# Reading the interface between a nanobody and RimM

The surface covered by this nanobody lies near the C-terminal end of RimM, a bacterial ribosome maturation factor. It is built from a helix, neighbouring strands and loops, and it mixes hydrophobic side chains with charged ones.

Target sequence: MAKKQIGKIVNFFGLKGQLKVSVTSSSASERFKPGKTILIADATGQEKEYKITSLMIKNDRILAIGIEGYDDINQIQSFIGKEIYQNVRAPKGAYFYDDLIGMNVIDATGKDLGVVDHIEKMPACEYLVIGKTLYIPFLQEKFIASVDKKTKKITLTQLGTEATK

Starting nanobody: EVQLVESGGGTVQPGGSLRLSCEVSGTIFRINAMGWDRQAPGKQRELVATILSDGSTIYADSVKGRFAISRDKDKNTVYLEMNNLKPEDTAVYYCDVLAIDRGTGKDVFSWGQGTQVTVSS

Computed backbone of the complex, before any changes:
Amino acid sequence: MAKKQIGKIVNFFGLKGQLKVSVTSSSASERFKPGKTILIADATGQEKEYKITSLMIKNDRILAIGIEGYDDINQIQSFIGKEIYQNVRAPKGAYFYDDLIGMNVIDATGKDLGVVDHIEKMPACEYLVIGKTLYIPFLQEKFIASVDKKTKKITLTQLGTEATK
Amino acid sequence: EVQLVESGGGTVQPGGSLRLSCEVSGTIFRINAMGWDRQAPGKQRELVATILSDGSTIYADSVKGRFAISRDKDKNTVYLEMNNLKPEDTAVYYCDVLAIDRGTGKDVFSWGQGTQVTVSS
Repeated sequence: MAKKQIGKIVNFFGLKGQLKVSVTSSSASERFKPGKTILIADATGQEKEYKITSLMIKNDRILAIGIEGYDDINQIQSFIGKEIYQNVRAPKGAYFYDDLIGMNVIDATGKDLGVVDHIEKMPACEYLVIGKTLYIPFLQEKFIASVDKKTKKITLTQLGTEATK
Repeated sequence: EVQLVESGGGTVQPGGSLRLSCEVSGTIFRINAMGWDRQAPGKQRELVATILSDGSTIYADSVKGRFAISRDKDKNTVYLEMNNLKPEDTAVYYCDVLAIDRGTGKDVFSWGQGTQVTVSS
């Protein structure tokens, strides 16, 4: 799991101590769903967990949330300006960019192709970019045989190795 | 850009046969692989068959011996002969291509819009 910023508290909202949040991640309706847990740093920079009790979506960038135990404007003023984080699990077969950058890519024959420089988003899928010229579609099982975070190795399938030619 | 035009899907009884075809066109410098994936209801998209630039083939274990992939290099067309079809073969079948785009020089992976194959008694 990885910690990801999912929003920023920009103001209070309404009369019951809700927090107005500017969204910084995809899937906000699921991530901020009542019952989900979020992380907010206190004044010392130490993160604490809070449980969401209510959600109102204003648009694709703005929502309002309630936090368990915090229903008074005076209780929430210190939250204004704070960033909201969540420990997130990537969907099955998906990875966060930071996890992949710097990993070694090994083709199906065992050849070391170098390290992932960045991830480029394209219409069909995301691509591993190795050096400045090598583009590998990042689709698990189809082009990617394995991703091993402990050894920092990405191994291509036979089909994935065709992208190197 | 690359375009894929699929055909050949339909409904058949168990044990029946279908032939899928897909023509690939566009700004292609080289085709590195062509093939078929499928997605059944409630499942992830999976590789069915792929033919590589050297003519070698890759099949999912579940279709090996029943499906045959081939290509017509002159037309950039890939075919999937599907024999002895089973209810578990029911899915949307997507043509796909891995190519080098002539305009950008970069690898391009693209899918078609898919064709429905339904195997039911």

All structures and binding outcomes here come from computation, and none has been measured. Residues are numbered sequentially along each chain, without an antibody numbering scheme.

The target's helix presents Q158, L159, E162 and A163, and the binder's three CDR loops all reach it. Nearby, the target's A124, P137, L139 and F143 form a hydrophobic patch, with K142 supplying a positive charge. Each round makes one swap in the best design so far, which at first is the starting nanobody.

## Round 1: D96→E

Is the target predicted to be bound less tightly after D96→E?

Prediction: Yes, less tightly. The binder's D96, in CDR3, forms a salt bridge with the target's K142. Glutamate keeps the charge, yet the variant cannot be placed reliably on the target. Its extra methylene may push the carboxylate out of position. D96 stays.

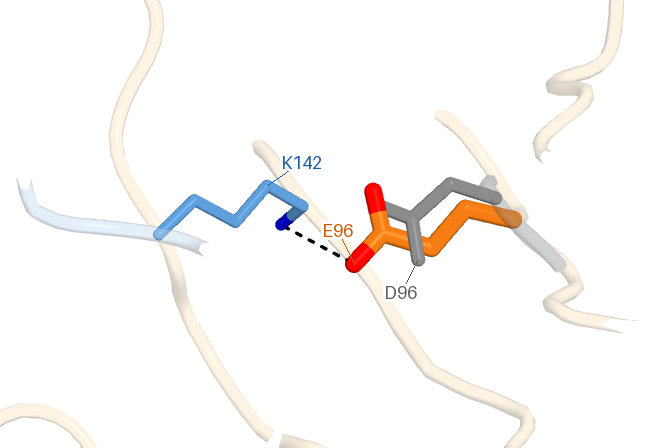
D96→E beside the target's K142, with the old side chain in gray, the new one in orange and target residues in blue. These views use one predicted model apiece and draw its polar contacts as dashes; the discussion ignores those that don't recur across predictions.

## Round 2: L98→D

Is L98→D expected to increase the binder's affinity for the target?

Prediction: No; a large decrease is expected. The binder's L98, in CDR3, rests against the target's E162 and A163. With aspartate, no trustworthy pose emerges. The swap removes hydrophobic surface and brings a negative charge near a glutamate, and either could be costly. L98 stays.

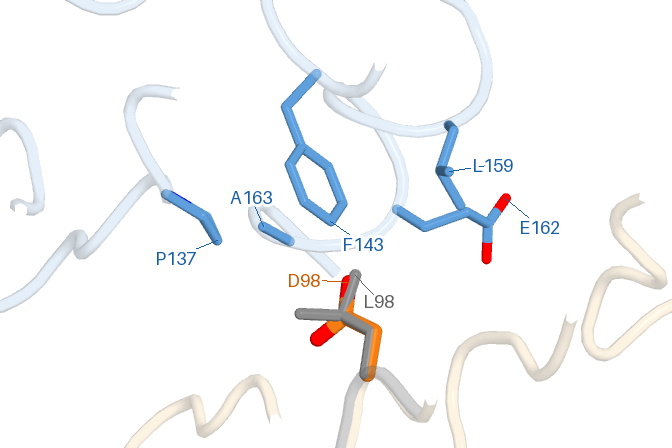
L98→D laid onto the earlier pose, with the target's P137, F143, L159, E162 and A163.

## Round 3: T50→H

Would the T50→H variant be a stronger or a weaker candidate for binding?

Prediction: Stronger, it seems. The binder's T50, in CDR2, lies against the target's L159. Histidine keeps that contact and adds a hydrogen bond to the target's K142, so its ring appears to serve both a hydrophobic and a polar neighbour. The binder's A33 also gains contact with the target's E162, and the binder's S53 backbone now hydrogen-bonds to that glutamate. H50 is carried forward.

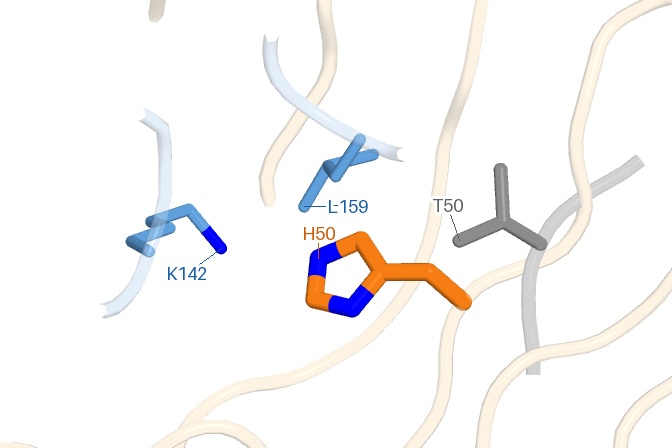
T50→H with the target's K142 and L159.

## Round 4: D96→N

Is the D96→N variant predicted to bind more tightly than the best design so far?

Prediction: No, far less tightly. Asparagine is about the size of aspartate but is neutral, so it cannot form the salt bridge to the target's K142. The variant has no dependable pose, suggesting that this particular design leans on that charge pair. D96 is kept.

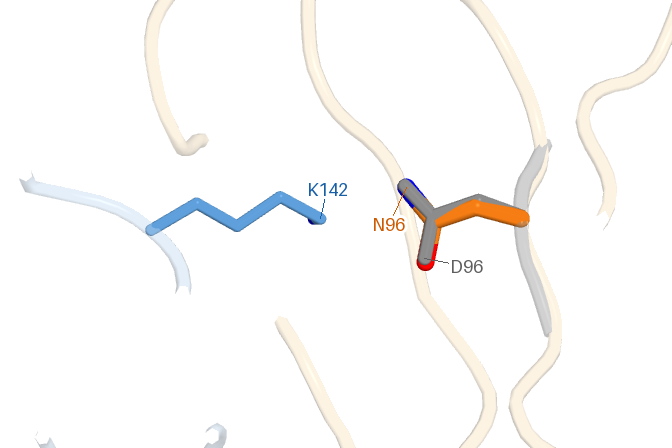
D96→N laid onto the earlier pose, beside the target's K142.

## Round 5: A33→S

Which word fits the modelled binding of the A33→S variant: stronger or weaker?

Prediction: Neither; about equal. The binder's A33, in CDR1, touches the target's E162, and serine does the same. The added hydroxyl finds no hydrogen bond to the target, so one small residue seems as good as the other. A33 remains.

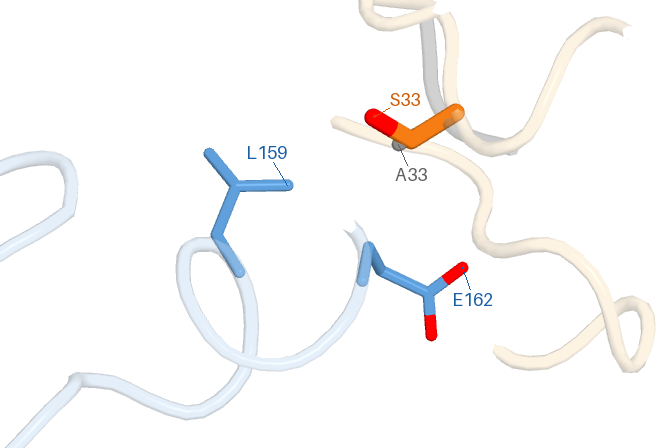
A33→S with the target's L159 and E162.

## Round 6: I100→T

Will modelled binding be less tight after I100→T?

Prediction: No, about equally tight. The binder's I100, in CDR3, only grazes the target's K165, and the smaller, more polar threonine has no lasting contact. There is apparently little to lose here. I100 remains.

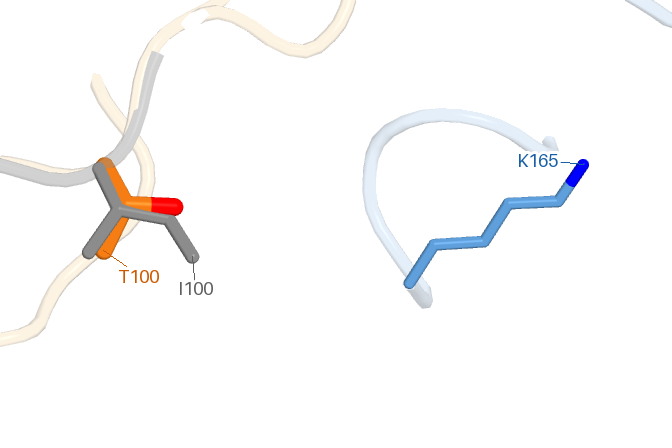
I100→T near the target's K165.

## Round 7: L52→N

Is L52→N expected to raise affinity?

Prediction: No; a large drop is expected. The binder's L52, in CDR2, leans on the target's Q158 and E162. With asparagine, the complex has no reliable arrangement. Both target residues end in polar groups, but their stems are hydrocarbon, which leucine probably covers better than an amide can. L52 stays.

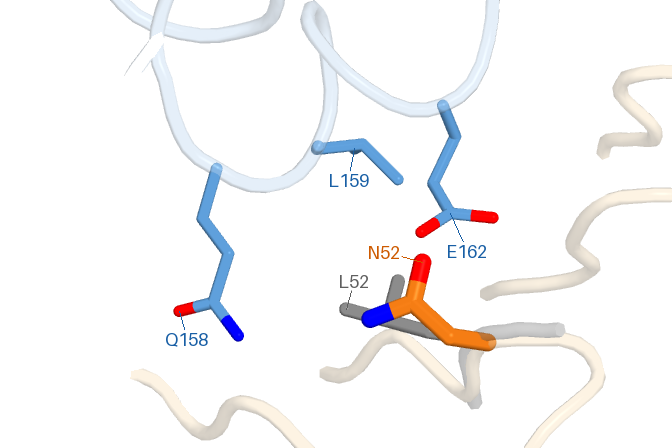
L52→N laid onto the earlier pose, with the target's Q158, L159 and E162.

## Round 8: D101→N

Would D101→N make a stronger or a weaker candidate?

Prediction: Stronger, it seems. Neither aspartate nor asparagine at this CDR3 position keeps in contact with the target, so the contacts do not explain the gain. Removing a negative charge might affect the loop's shape or its longer-range electrostatics, but that is conjecture. N101 is carried forward with H50.

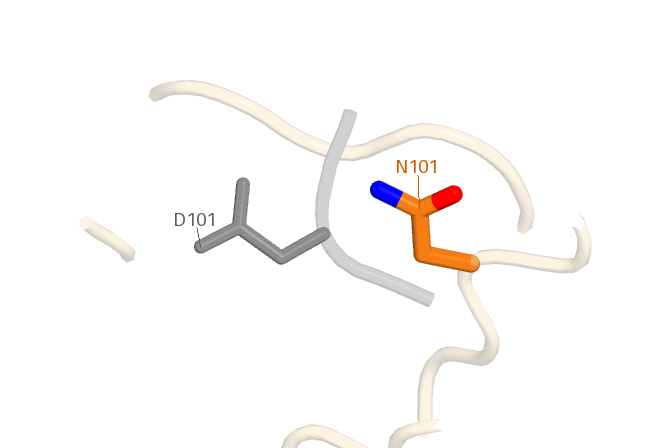
D101→N with the old binder laid onto the new pose, and no target residue close enough to be drawn.

## Round 9: S56→Y

Is the S56→Y variant expected to bind more tightly than the best design so far?

Prediction: No, much less tightly. The binder's S56, in CDR2, just brushes the target's Q158. The tyrosine variant adopts a different pose, with its ring against the target's P34, far along the chain from the original site. The bulky ring may be hard to accommodate in the original arrangement. S56 stays.

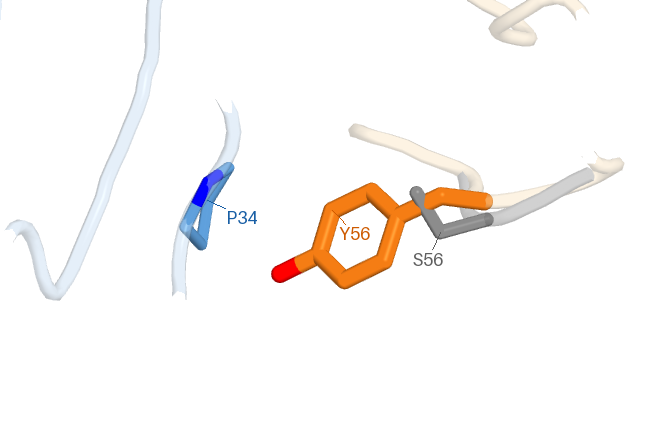
S56→Y with the old binder laid onto the new pose, beside the target's P34.

## Round 10: F109→Y

Stronger or weaker: which describes the computed binding of the F109→Y variant?

Prediction: Neither; about equal. The binder's F109, in CDR3, nestles among the target's A124, P137, L139, K142 and F143, while its backbone hydrogen-bonds to the target's Y127. Tyrosine keeps all of this except the A124 contact, which the binder's framework residue W111 picks up. The shared aromatic ring seems to do the work. F109 remains.

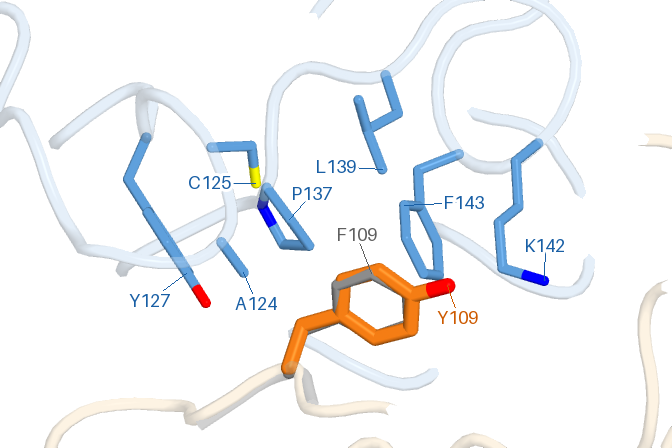
F109→Y with the old binder laid onto the new pose, among the target's A124, Y127, P137, L139, K142 and F143.

## Round 11: L98→A

Is the target expected to be held less tightly after L98→A?

Prediction: Yes, far less tightly. Alanine cuts back the side chain that meets the target's E162 and A163, and no convincing pose is found. Since alanine adds no charge, losing leucine's hydrophobic bulk appears to be enough to undermine the interface. L98 is kept.

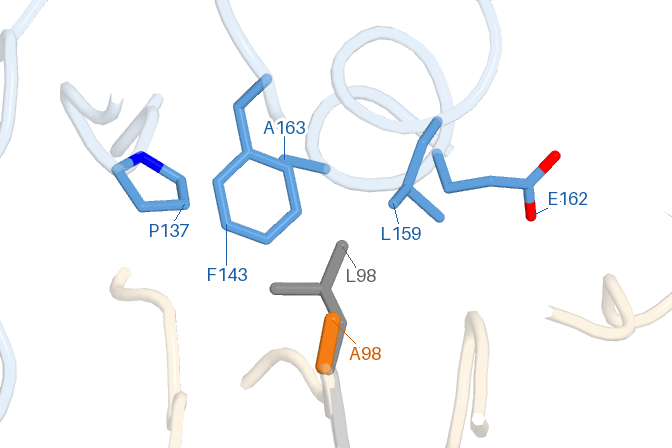
L98→A laid onto the earlier pose, with the target's P137, F143, L159, E162 and A163.

## Round 12: L98→F

Is an increase in affinity expected from L98→F?

Prediction: No; a decrease is expected. Phenylalanine keeps leucine's contacts with the target's E162 and A163 and also reaches P137 and F143. The binder's R102 gains a hydrogen bond to the target's T164 backbone. However, the binder's N32 loses its hydrogen bond to the target's K165 backbone, and the binder's D107 comes away from the target's A163. The larger ring seems to fit at its neighbours' expense. L98 stays.

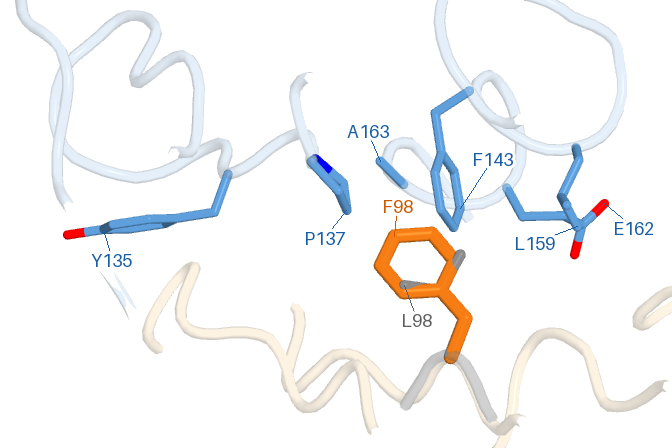
L98→F with the target's Y135, P137, F143, L159, E162 and A163.

## Round 13: D107→A

Would the D107→A variant be a stronger or a weaker binding candidate?

Prediction: Stronger, it seems. The binder's D107, in CDR3, sits against the target's A163 with no salt bridge to use its charge. Alanine keeps the contact, plausibly without the cost of drawing a carboxylate out of water. The gain comes even though the binder's I58 parts from the target's L159, and the binder's K106 loses its salt bridge to the target's E120. A107 joins H50 and N101.

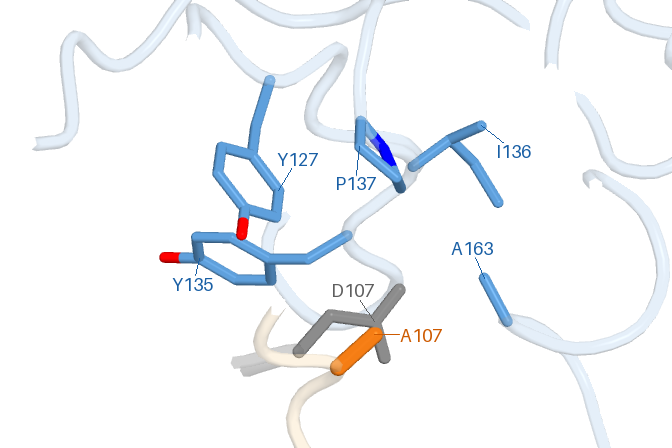
D107→A with the target's Y127, Y135, I136, P137 and A163.

## Round 14: F109→Y

With A107 in place, is the F109→Y variant predicted to bind more tightly than the best design so far?

Prediction: No, about as tightly. Tyrosine again keeps the backbone hydrogen bond to the target's Y127 and the contacts with P137, L139, K142 and F143, but not A124. This time the binder's W111 loses touch with the target's L139. The hydroxyl brings no evident benefit, and F109 remains.

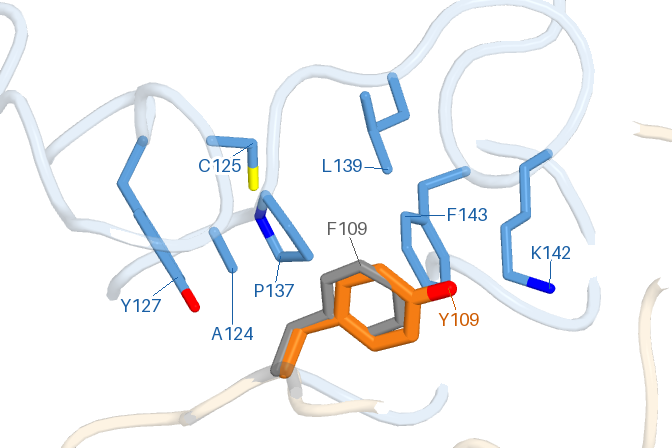
F109→Y among the target's A124, C125, Y127, P137, L139, K142 and F143.

## Round 15: A107→Q

Which word suits the predicted binding of the A107→Q variant: stronger or weaker?

Prediction: Weaker. Glutamine keeps alanine's contact with the target's A163, hydrogen-bonds to that residue's backbone and reaches the target's Y135. The binder's K106 trades its hydrogen bond to Y135 for the salt bridge to the target's E120. The binder's N32 and I58 gain contact with the target's E162 and L159, respectively.

These added contacts do not explain the decline. Since alanine outperforms both aspartate and glutamine, the position appears to prefer something small and nonpolar. A107 stays.

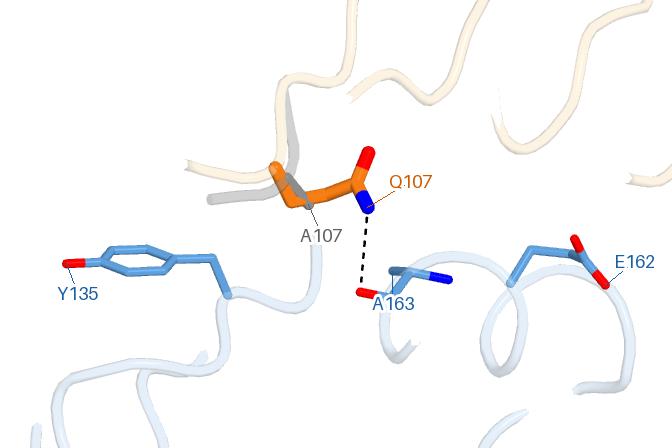
A107→Q with the old binder laid onto the new pose, beside the target's Y135, E162 and A163.

## Round 16: L98→D

In the design carrying H50, N101 and A107, will modelled binding be less tight after L98→D?

Prediction: Yes, much less tight. The binder's L98 now touches the target's P137 as well as E162 and A163. Aspartate once more leaves the complex without a credible pose, so the accumulated swaps do not seem to relieve the need for leucine. L98 is kept.

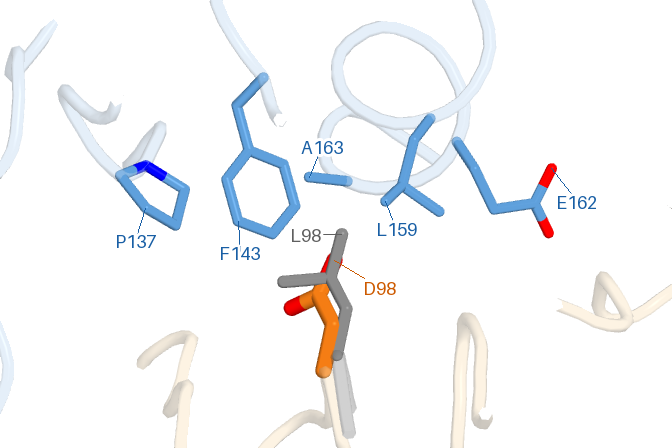
L98→D with the target's P137, F143, L159, E162 and A163.

## Round 17: D96→N

In that same design, is D96→N expected to increase affinity?

Prediction: No; essentially no change is expected. Asparagine replaces the salt bridge to the target's K142 with a hydrogen bond, while the binder's L52 and W111 lose contact with the target's L159 and L139, respectively.

This swap is very damaging in round 4, before N101 and A107 are present. Together they may make the interface less dependent on this salt bridge, though neither is tested alone for that effect. D96 remains.

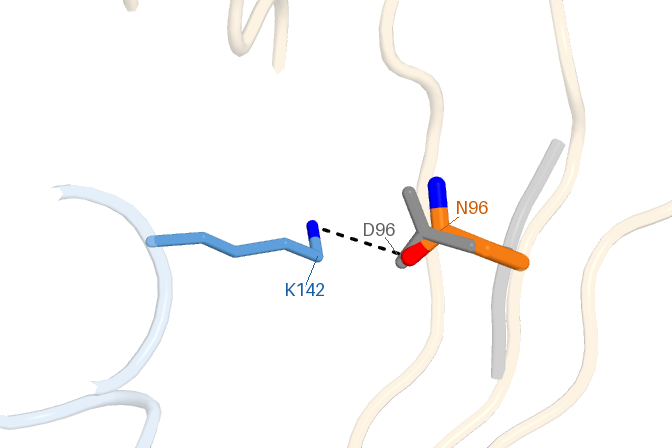
D96→N beside the target's K142.

## Round 18: L98→Y

Would L98→Y give a stronger or a weaker candidate?

Prediction: Much weaker, it seems. Tyrosine keeps leucine's contacts with the target's P137 and A163, adds F143 and T164, and hydrogen-bonds to the Y135 backbone, but it leaves E162. The binder's I58 and K106 regain the target's L159 and E120, respectively.

Meanwhile, the binder's CDR1 shifts. R30 loses its hydrogen bond to the target's K165 backbone, A33 parts from the target's E162, and N32 switches from the backbone of E162 to that of A163. As with phenylalanine, an oversized ring seems to unsettle its neighbours. L98 stays.

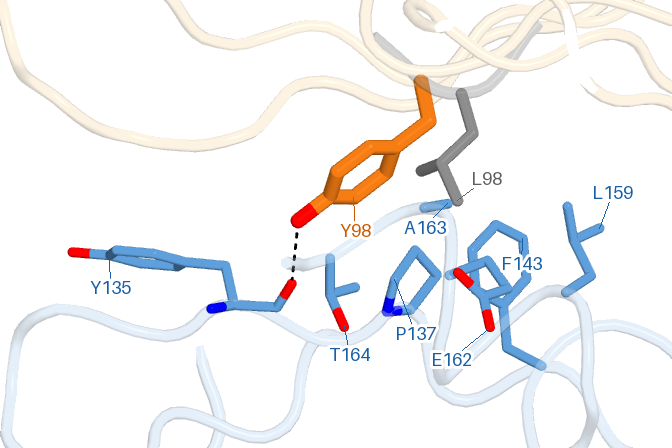
L98→Y with the target's Y135, P137, F143, L159, E162, A163 and T164.

## The resulting design

The best design overall carries T50→H, D101→N and D107→A. It is predicted to bind far better than the starting nanobody, and its interface is modelled with confidence.

Final nanobody: EVQLVESGGGTVQPGGSLRLSCEVSGTIFRINAMGWDRQAPGKQRELVAHILSDGSTIYADSVKGRFAISRDKDKNTVYLEMNNLKPEDTAVYYCDVLAINRGTGKAVFSWGQGTQVTVSS

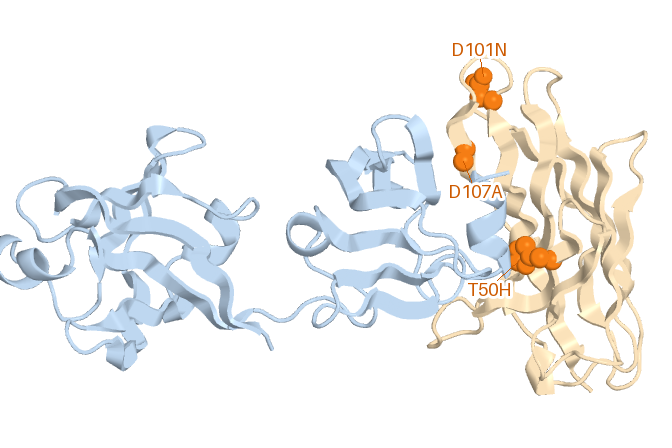
The whole final complex, with the target in pale blue, the binder in pale orange and the side chains that differ from the start as orange spheres.

## What this target wants from a binder

Along the target's helix, the predictions favor closely fitting hydrophobic side chains. Leucine at binder position 98 beats smaller, charged and aromatic replacements, and leucine at 52 far outdoes asparagine. Alanine suits binder position 107, against the target's A163. The binder's R30, N32 and S53 add hydrogen bonds around the target's E162 and K165, though they are not varied here.

The target's hydrophobic patch accepts either phenylalanine or tyrosine at binder position 109. Around the target's K142, the predictions favor histidine at binder position 50, which also touches the target's L159, and aspartate at 96, alongside the untested framework salt bridge from the binder's D37. Asparagine at 96 is tolerated only in the later design.

At the margins, binder positions 33 and 100 tolerate the modest swaps tried, and asparagine is preferred to aspartate at 101 for reasons that remain unclear. The predictions argue against glutamate at 96, tyrosine at 56, aspartate or glutamine at 107, and replacing either key leucine. They also show that a side chain can touch more of the target and still make a poorer candidate.